# Reading a Nanobody Interface on Dextranase, One Mutation at a Time

Target, a dextranase sequence from Bacillales: MFSKQISVKFEAWVRMKNTTPTTARAEIQNYGGSAIYANISNNGVWKYISVSDIMVTNGQIDVGFYVDSPGGTTLHIDDARVTKQ
Starting binder, a nanobody, numbered sequentially along the chain: EVQLVESGGGLVQAGGFLRLSCELRGSTFSTYAMAWFRQAPGKEREFVAGMNSFGIKIEFVKGRFTISRDNAKSTVYLQMSSLKPEDTAIYFCARSRDYYNLDDPDYYRYWGRGTQVTVSS

Folding the sequences together gives this model.
Amino acid sequence: MFSKQISVKFEAWVRMKNTTPTTARAEIQNYGGSAIYANISNNGVWKYISVSDIMVTNGQIDVGFYVDSPGGTTLHIDDARVTKQ
Amino acid sequence: EVQLVESGGGLVQAGGFLRLSCELRGSTFSTYAMAWFRQAPGKEREFVAGMNSFGIKIEFVKGRFTISRDNAKSTVYLQMSSLKPEDTAIYFCARSRDYYNLDDPDYYRYWGRGTQVTVSS
Repeated sequence: MFSKQISVKFEAWVRMKNTTPTTARAEIQNYGGSAIYANISNNGVWKYISVSDIMVTNGQIDVGFYVDSPGGTTLHIDDARVTKQ
Repeated sequence: EVQLVESGGGLVQAGGFLRLSCELRGSTFSTYAMAWFRQAPGKEREFVAGMNSFGIKIEFVKGRFTISRDNAKSTVYLQMSSLKPEDTAIYFCARSRDYYNLDDPDYYRYWGRGTQVTVSS
């Protein structure tokens, strides 16, 4: 019996700009389930992302950002939050 | 044969709401990820919302669009509220087995024909 399982939501505004192709994504891990990815567009405009109904079973959650770029990449993150649902 | 059938599109005034439906025919439903994409004239197809078989949702339209599914009806929904003229597009339903890259159109093999949503100012 798990004494504490909670449903959480991750959300953020993200903007990436780069003069060459690159890969960027938000990564949600180590919450007791499989990794979840949300891609970040290389288009220079702010985009909203939300990942919700994440069942945390182990009392923790890691949220991070991955960027694979040859250089010149700007990634801006605003209003990032993890909240209980 | 596997078929995705969208419905619920139409003409609506700004500030209105619509509920889009997409029925999967010819296949089991509950183990697949489902998503909504949209394409406005002259623009690339873009991700709107997706939901994997475990119930995790990815949604790109803050506070206005909500995805849900009903496994008994083999149907995924997009509840659209506070509609704006910029939401005008053809909305496409798609299916994939890749539940953790829901927003990437390259992971979706099956696509519906789409349903038109037009929001007047």

Everything here is computed, not measured: the structures are modelled, and each verdict comes from a model's score for the interface, not from a binding experiment.

## Round 1: Asn101His

The starting design is the first baseline. Position 101 lies in the binder's CDR3 loop. What happens when its small polar asparagine becomes histidine, which is larger and has an aromatic ring?

Result: the mutation is inferior by the score, and by a wide margin, so the baseline stays. Asn101 made only slight contact with the target's Tyr37. With His101 the model finds no placement of the binder it trusts, so there are no new contacts to interpret. So light a contact does not explain so large a drop.

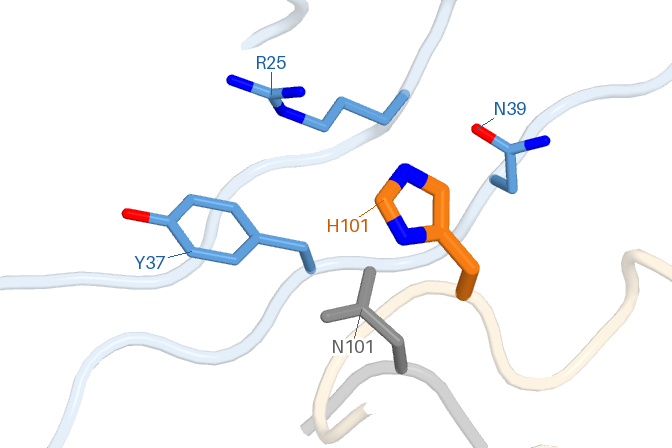
Asn101His in close-up, with the old side chain in gray, the new one in orange and the target's Arg25, Tyr37 and Asn39 in blue. Only one of the repeated predictions is pictured each time, with dashes for its possible hydrogen bonds; the description keeps to bonds found in a majority of the models.

## Round 2: Tyr99Val/Asn101His/Arg109Gly

Now histidine at 101 arrives with two other CDR3 mutations: Tyr99 becomes the smaller, aliphatic valine, and Arg109 becomes glycine, losing its charge and its side chain. Does the company matter?

Result: the trio ranks higher and becomes the new baseline. His101 now lies against the target's Tyr37, perhaps ring against ring. Val99 grazes Ile36, where Tyr99 had no lasting contact, and position 109 touches nothing before or after. The three changed together, so none can claim the gain, but histidine at 101 evidently depends on its surroundings.

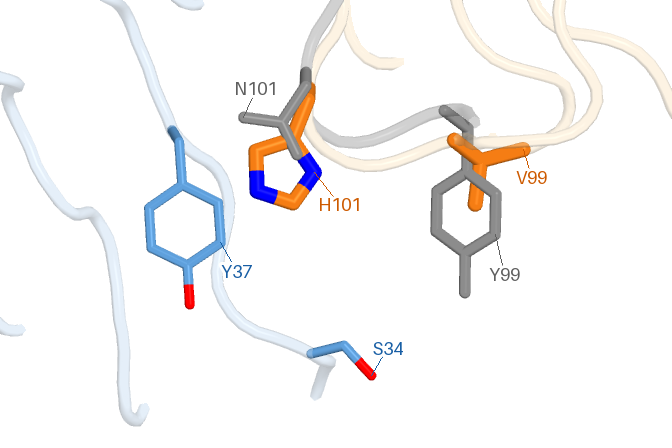
Asn101His and Tyr99Val in close-up, with the target's Ser34 and Tyr37.

## Round 3: Ile58Pro

Ile58 sits in CDR2. Proline is also nonpolar, but its ring restrains the backbone and leaves it no backbone N-H to share. Is being nonpolar enough here?

Result: Ile58Pro is predicted to impair binding severely, and the baseline is kept. Ile58 rested against the target's Val51, while the proline variant has no reliable predicted pose. A likely reason is the backbone: the neighbors, Lys57 and Glu59, both form backbone-to-backbone hydrogen bonds with the target, and proline may disturb that stretch.

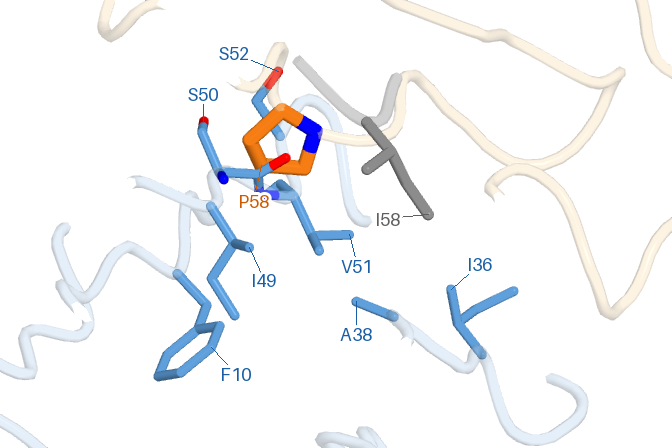
Ile58Pro, overlaid on the earlier design's pose, with the target's Phe10, Ile36, Ala38, Ile49, Ser50, Val51 and Ser52.

## Round 4: Asn52Ser

Asn52, also in CDR2, is exchanged for serine, which is smaller but still polar. How much can such a modest change matter?

Result: a great deal, according to the model. The variant ranks far lower and is not carried forward. Asn52 only brushed the target's Ile36, and with Ser52 the model no longer commits to a binding arrangement. The listed contacts do not account for the size of this loss.

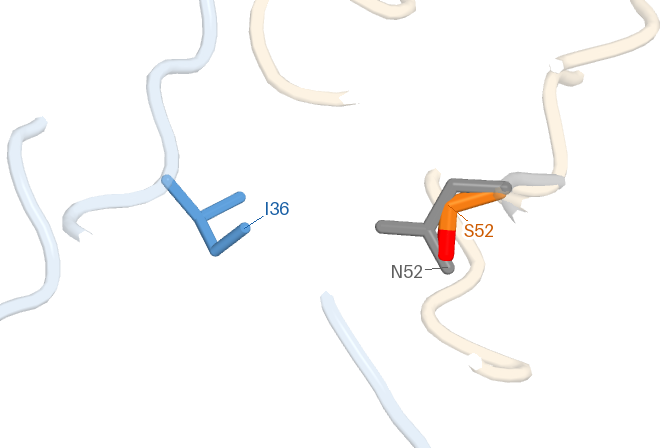
Asn52Ser, overlaid on the earlier design's pose, with the target's Ile36.

## Round 5: Tyr100Thr

At position 100 in CDR3, a large aromatic tyrosine gives way to threonine, a compact side chain with both a hydroxyl and a methyl group. Does the interface miss the ring?

Result: it does not seem to. Tyr100Thr is superior by the score and joins the baseline. Tyr100 lay against the target's Ser34 and Tyr37. Thr100 touches Ala35, Ile36 and Tyr37 instead, and its side chain hydrogen-bonds to the backbone of Ala35. The backbone-to-backbone hydrogen bond with Tyr37 survives. Threonine's small size and mixed character probably suit this spot.

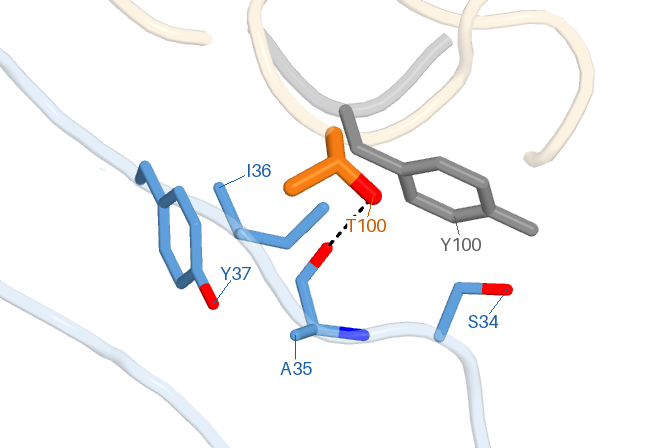
Tyr100Thr in close-up, with the target's Ser34, Ala35, Ile36 and Tyr37.

## Round 6: Ala33Ser/Lys57Ser/Gly109Ser

Three serines go in at once: at 33 in CDR1, 57 in CDR2 and 109 in CDR3. The one at 57 replaces a positively charged lysine. Where does that leave the design?

Result: roughly level with the baseline, which therefore stays as it is. Positions 33 and 109 have no steady target contact in either version. Lys57 made a salt bridge, a pairing of opposite charges, with the target's Asp53. Ser57 cannot, though its backbone still hydrogen-bonds with Ser52. In this combination, losing the charge pair carries no visible net cost.

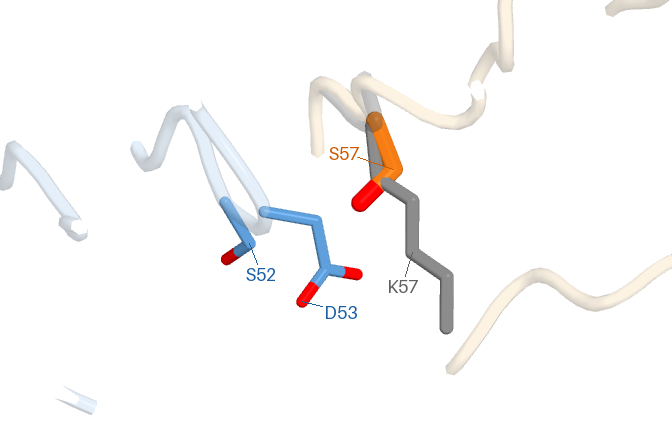
Lys57Ser in close-up, with the target's Ser52 and Asp53.

## Round 7: Phe54Asn/Ile58Leu

Two CDR2 positions change. Phe54 becomes the polar asparagine, and Ile58 becomes leucine, an equally greasy side chain with a different shape. Better, worse or the same?

Result: the pair is predicted to improve binding and is carried forward. Phe54 barely met the target's Ser34, and Asn54 meets nothing steadily, so little contact is given up there. Ile58 lay against Ile36 and Val51, whereas Leu58 settles on Ala38. The contact list is no richer than before, so it does not explain the gain, nor can the two mutations be told apart.

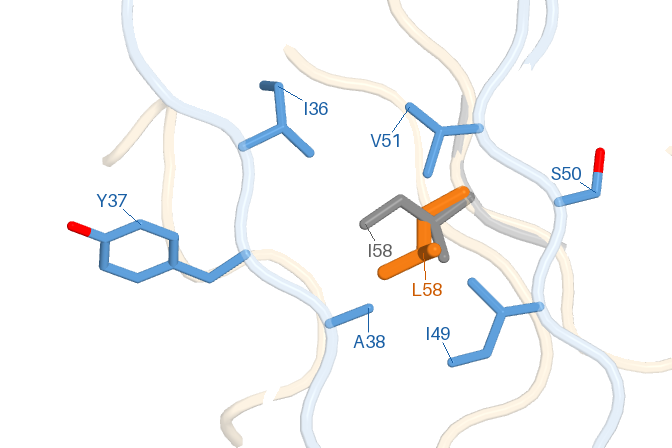
Ile58Leu in close-up, with the target's Ile36, Tyr37, Ala38, Ile49, Ser50 and Val51.

## Round 8: Asn52Val/Ile56Leu/Lys57Tyr

Three CDR2 residues change together: polar Asn52 to valine, Ile56 to leucine, and charged Lys57 to aromatic tyrosine. Can the loop absorb all three?

Result: the triple ranks much lower, and the baseline holds. Ile56 had covered the target's Tyr31, Ile36 and Ile54, while Lys57 paired with Asp53 and hydrogen-bonded with Ser52 through its backbone. The variant yields no dependable pose. Valine and tyrosine cannot replace the lost positive charge, but the blame cannot be divided among the three.

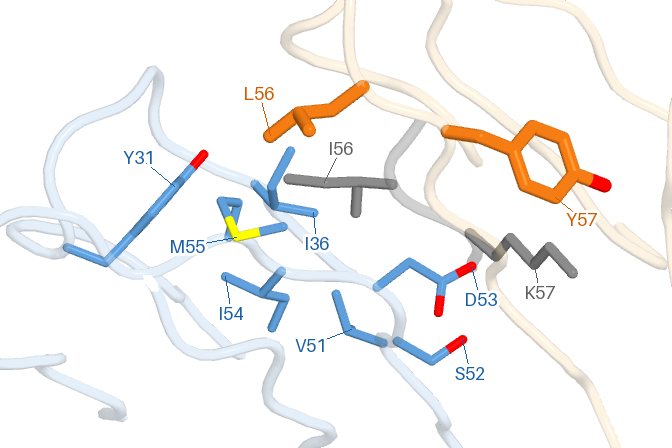
Ile56Leu and Lys57Tyr, overlaid on the earlier design's pose, with the target's Tyr31, Ile36, Val51, Ser52, Asp53, Ile54 and Met55.

## Round 9: Asp103Leu

Asp103, in CDR3, is swapped for leucine, similar in size but nonpolar and uncharged. Would a greasy side chain serve as well?

Result: by the score, leucine is far inferior, and aspartate remains. Asp103 lay against the target's Ala38 and Asn39, and its side chain hydrogen-bonded to both the backbone and the side chain of Asn39. Leucine can form neither bond, which probably matters here, and the model offers no confident placement for the variant.

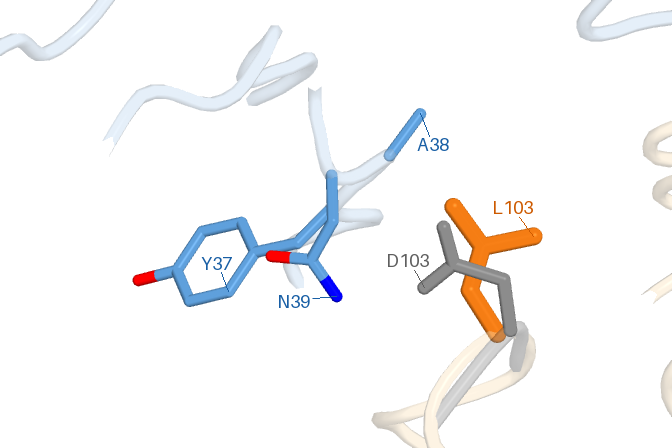
Asp103Leu, overlaid on the earlier design's pose, with the target's Tyr37, Ala38 and Asn39.

## Round 10: Gly55Ser/Val99Thr

Gly55 in CDR2 gains a small hydroxyl side chain, and Val99 in CDR3 becomes threonine, similar in size but more polar. Are these gentle changes harmless?

Result: not in the prediction, where the pair ranks far below the baseline and is dropped. The binder takes up a different pose. Ser55 gains a backbone-to-backbone hydrogen bond with the target's Ser52, but Thr99 lacks the light contacts Val99 had with Ser34, Ala35 and Ile36. One new hydrogen bond does not make up for the shift, and the two mutations cannot be separated.

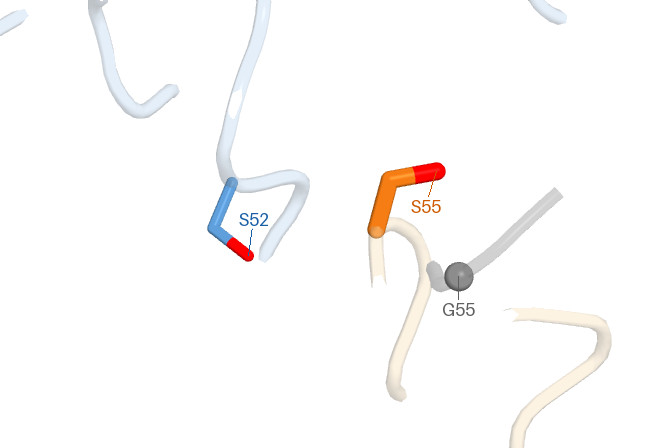
Gly55Ser, with the old binder overlaid on the new pose, and the target's Ser52.

## Round 11: Gly55Arg/Glu59Arg

Two arginines enter CDR2, one replacing tiny Gly55, the other reversing the charge of Glu59. Could added positive charge find partners on the target?

Result: it finds them, yet the variant is predicted to bind much less well, and the baseline stands. The binder again sits differently. Arg55 forms a salt bridge with the target's Glu27 and touches Tyr66, but lies near the like-charged Arg25. Arg59 pairs with Asp62, and the former backbone hydrogen bond between Glu59 and Ser50 is gone. New charge pairs in a new place evidently do not repay what the old pose offered.

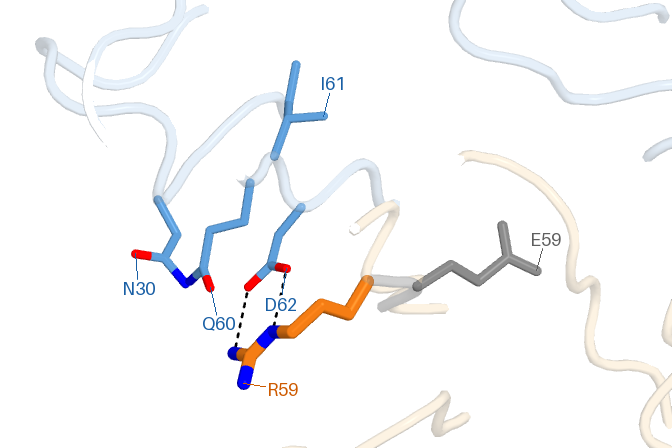
Glu59Arg, with the old binder overlaid on the new pose, and the target's Asn30, Gln60, Ile61 and Asp62.

## Round 12: Gly55Arg/Leu58Phe

Arginine at 55 returns, this time beside Leu58Phe, which puts a bulky aromatic ring in place of leucine. Does this partner suit it better?

Result: no, the double mutant ranks far lower and is set aside. Gly55 had made only faint contact with the target's Ser52 and Asp53, and Leu58 lay on Ala38. No trustworthy pose emerges for the variant. Both new side chains are larger, so crowding is possible, though unproven.

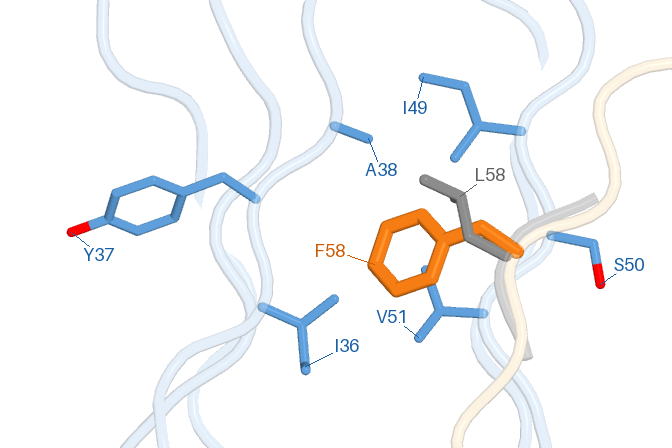
Leu58Phe, overlaid on the earlier design's pose, with the target's Ile36, Tyr37, Ala38, Ile49, Ser50 and Val51.

## Round 13: Asp98Asn/Thr100Gly

In CDR3, Asp98 loses its charge by becoming asparagine, and Thr100 is cut back to glycine. How much was the threonine side chain doing?

Result: the pair is heavily inferior by the score, and the baseline does not move. Asp98 had no steady target contact. Thr100 touched Ala35, Ile36 and Tyr37, with its side chain hydrogen-bonded to the backbone of Ala35. Glycine has no side chain to do this, a plausible reason for the loss of a confident pose, though Asp98Asn may contribute.

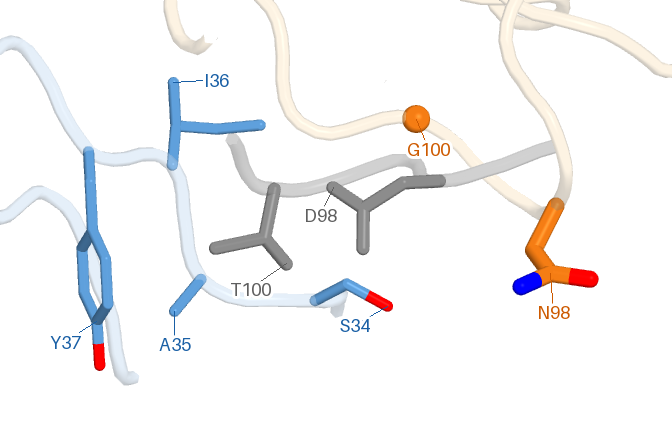
Thr100Gly and Asp98Asn, overlaid on the earlier design's pose, with the target's Ser34, Ala35, Ile36 and Tyr37.

## Round 14: Ile56Ala/Glu59Asp

Two CDR2 side chains shrink while keeping their character: Ile56 to alanine, and Glu59 to aspartate. Is character enough without size?

Result: the variant ranks far lower and is left behind. Ala56 reaches only the target's Ile54, losing Tyr31 and Ile36. Asp59 keeps the backbone hydrogen bond with Ser50. Elsewhere, the binder's Asn52 gains hydrogen bonds to Tyr31 and to the backbone of Ser34 and leans on Ile36, while Lys62 comes away from Trp13. The smaller nonpolar surface at 56 may outweigh those gains, but the mutations came together.

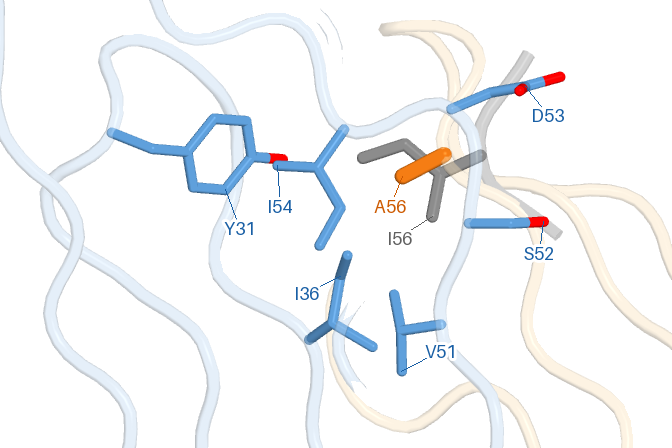
Ile56Ala in close-up, with the target's Tyr31, Ile36, Val51, Ser52, Asp53 and Ile54.

## Round 15: Glu59Ser/Thr100Met/Asp103Val

One CDR2 and two CDR3 positions change: Glu59 to serine, Thr100 to the longer, nonpolar methionine, and Asp103 to valine. Can greasier loops hold on?

Result: binding is predicted to suffer badly, so the baseline persists. Methionine and valine cannot supply the side-chain hydrogen bonds that Thr100 made to Ala35 and Asp103 made to Asn39. That fits the absence of a credible pose, but the share of each mutation is unknown.

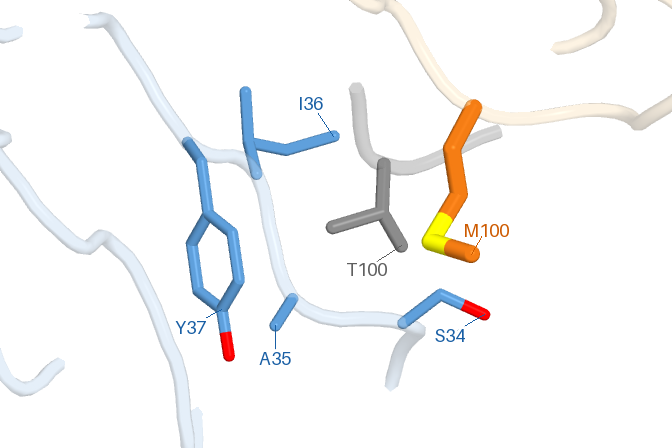
Thr100Met, overlaid on the earlier design's pose, with the target's Ser34, Ala35, Ile36 and Tyr37.

## Round 16: Lys57Gln

Lys57 in CDR2 becomes glutamine, which is still long and polar but uncharged. Will it do?

Result: glutamine ranks far lower, and lysine stays. It cannot form the salt bridge with the target's Asp53, and no firm pose is predicted. Yet lost charge cannot be the whole story, because serine at 57, in a triple mutant, roughly matched its baseline. The contacts leave that difference unexplained.

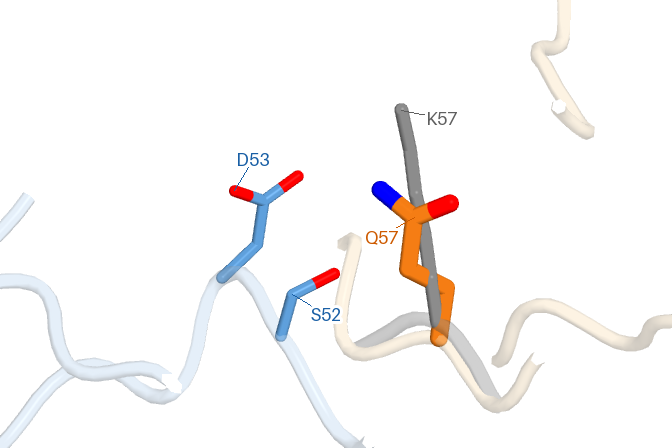
Lys57Gln, overlaid on the earlier design's pose, with the target's Ser52 and Asp53.

## The best design

The best design is the baseline reached in Round 7. It carries Phe54Asn, Ile58Leu, Tyr99Val, Tyr100Thr, Asn101His and Arg109Gly, and it ranks far above the start, with a confident predicted interface.

Final binder: EVQLVESGGGLVQAGGFLRLSCELRGSTFSTYAMAWFRQAPGKEREFVAGMNSNGIKLEFVKGRFTISRDNAKSTVYLQMSSLKPEDTAIYFCARSRDVTHLDDPDYYGYWGRGTQVTVSS

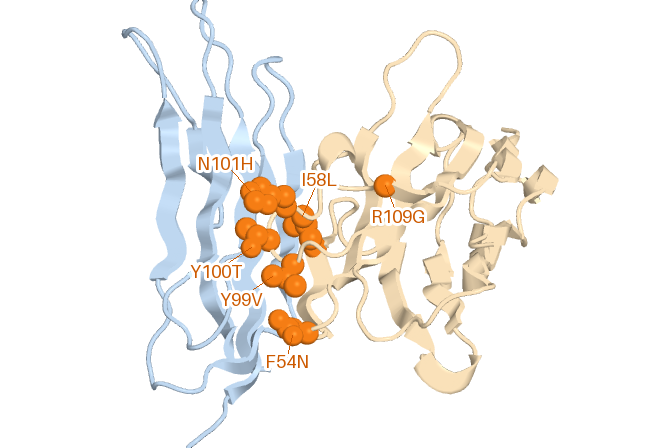
The whole final complex, with the target in pale blue, the binder in pale orange and the side chains that differ from the start as orange spheres.

## What this target wants from a binder

The predictions favor a binder whose CDR2 and CDR3 lie along the target's strands and combine backbone hydrogen bonds with well-matched side chains.

In CDR3, position 103 calls for aspartate, which can hydrogen-bond to Asn39. Leucine alone fared far worse, and valine failed within a group. Position 100 favors threonine, compact and able to hydrogen-bond, over tyrosine; glycine and methionine also failed there, though only in company. Histidine at 101 can lie on Tyr37, but its value depends on the surrounding sequence.

In CDR2, position 56 appears to want isoleucine's full nonpolar bulk against Tyr31, Ile36 and Ile54, though its replacements were never tested alone. Position 58 accepts isoleucine or leucine, while proline is best avoided and phenylalanine is doubtful. Lysine is the safest choice at 57, opposite Asp53: glutamine did badly, and serine held level only in a group. Asn52 is worth keeping, even though its contacts do not show why. Gly55 and Glu59 also look best left alone, on evidence that comes only from combined mutations.

In the framework, Phe60 lies on Lys47 and Ile49, and Lys62 pairs with Glu11 while touching Trp13 and Tyr48. Neither was varied, so their importance is inferred from contacts alone.

Above all, the predictions warn against judging a mutation by its new contacts alone: fresh hydrogen bonds and salt bridges appeared in variants that ranked far lower.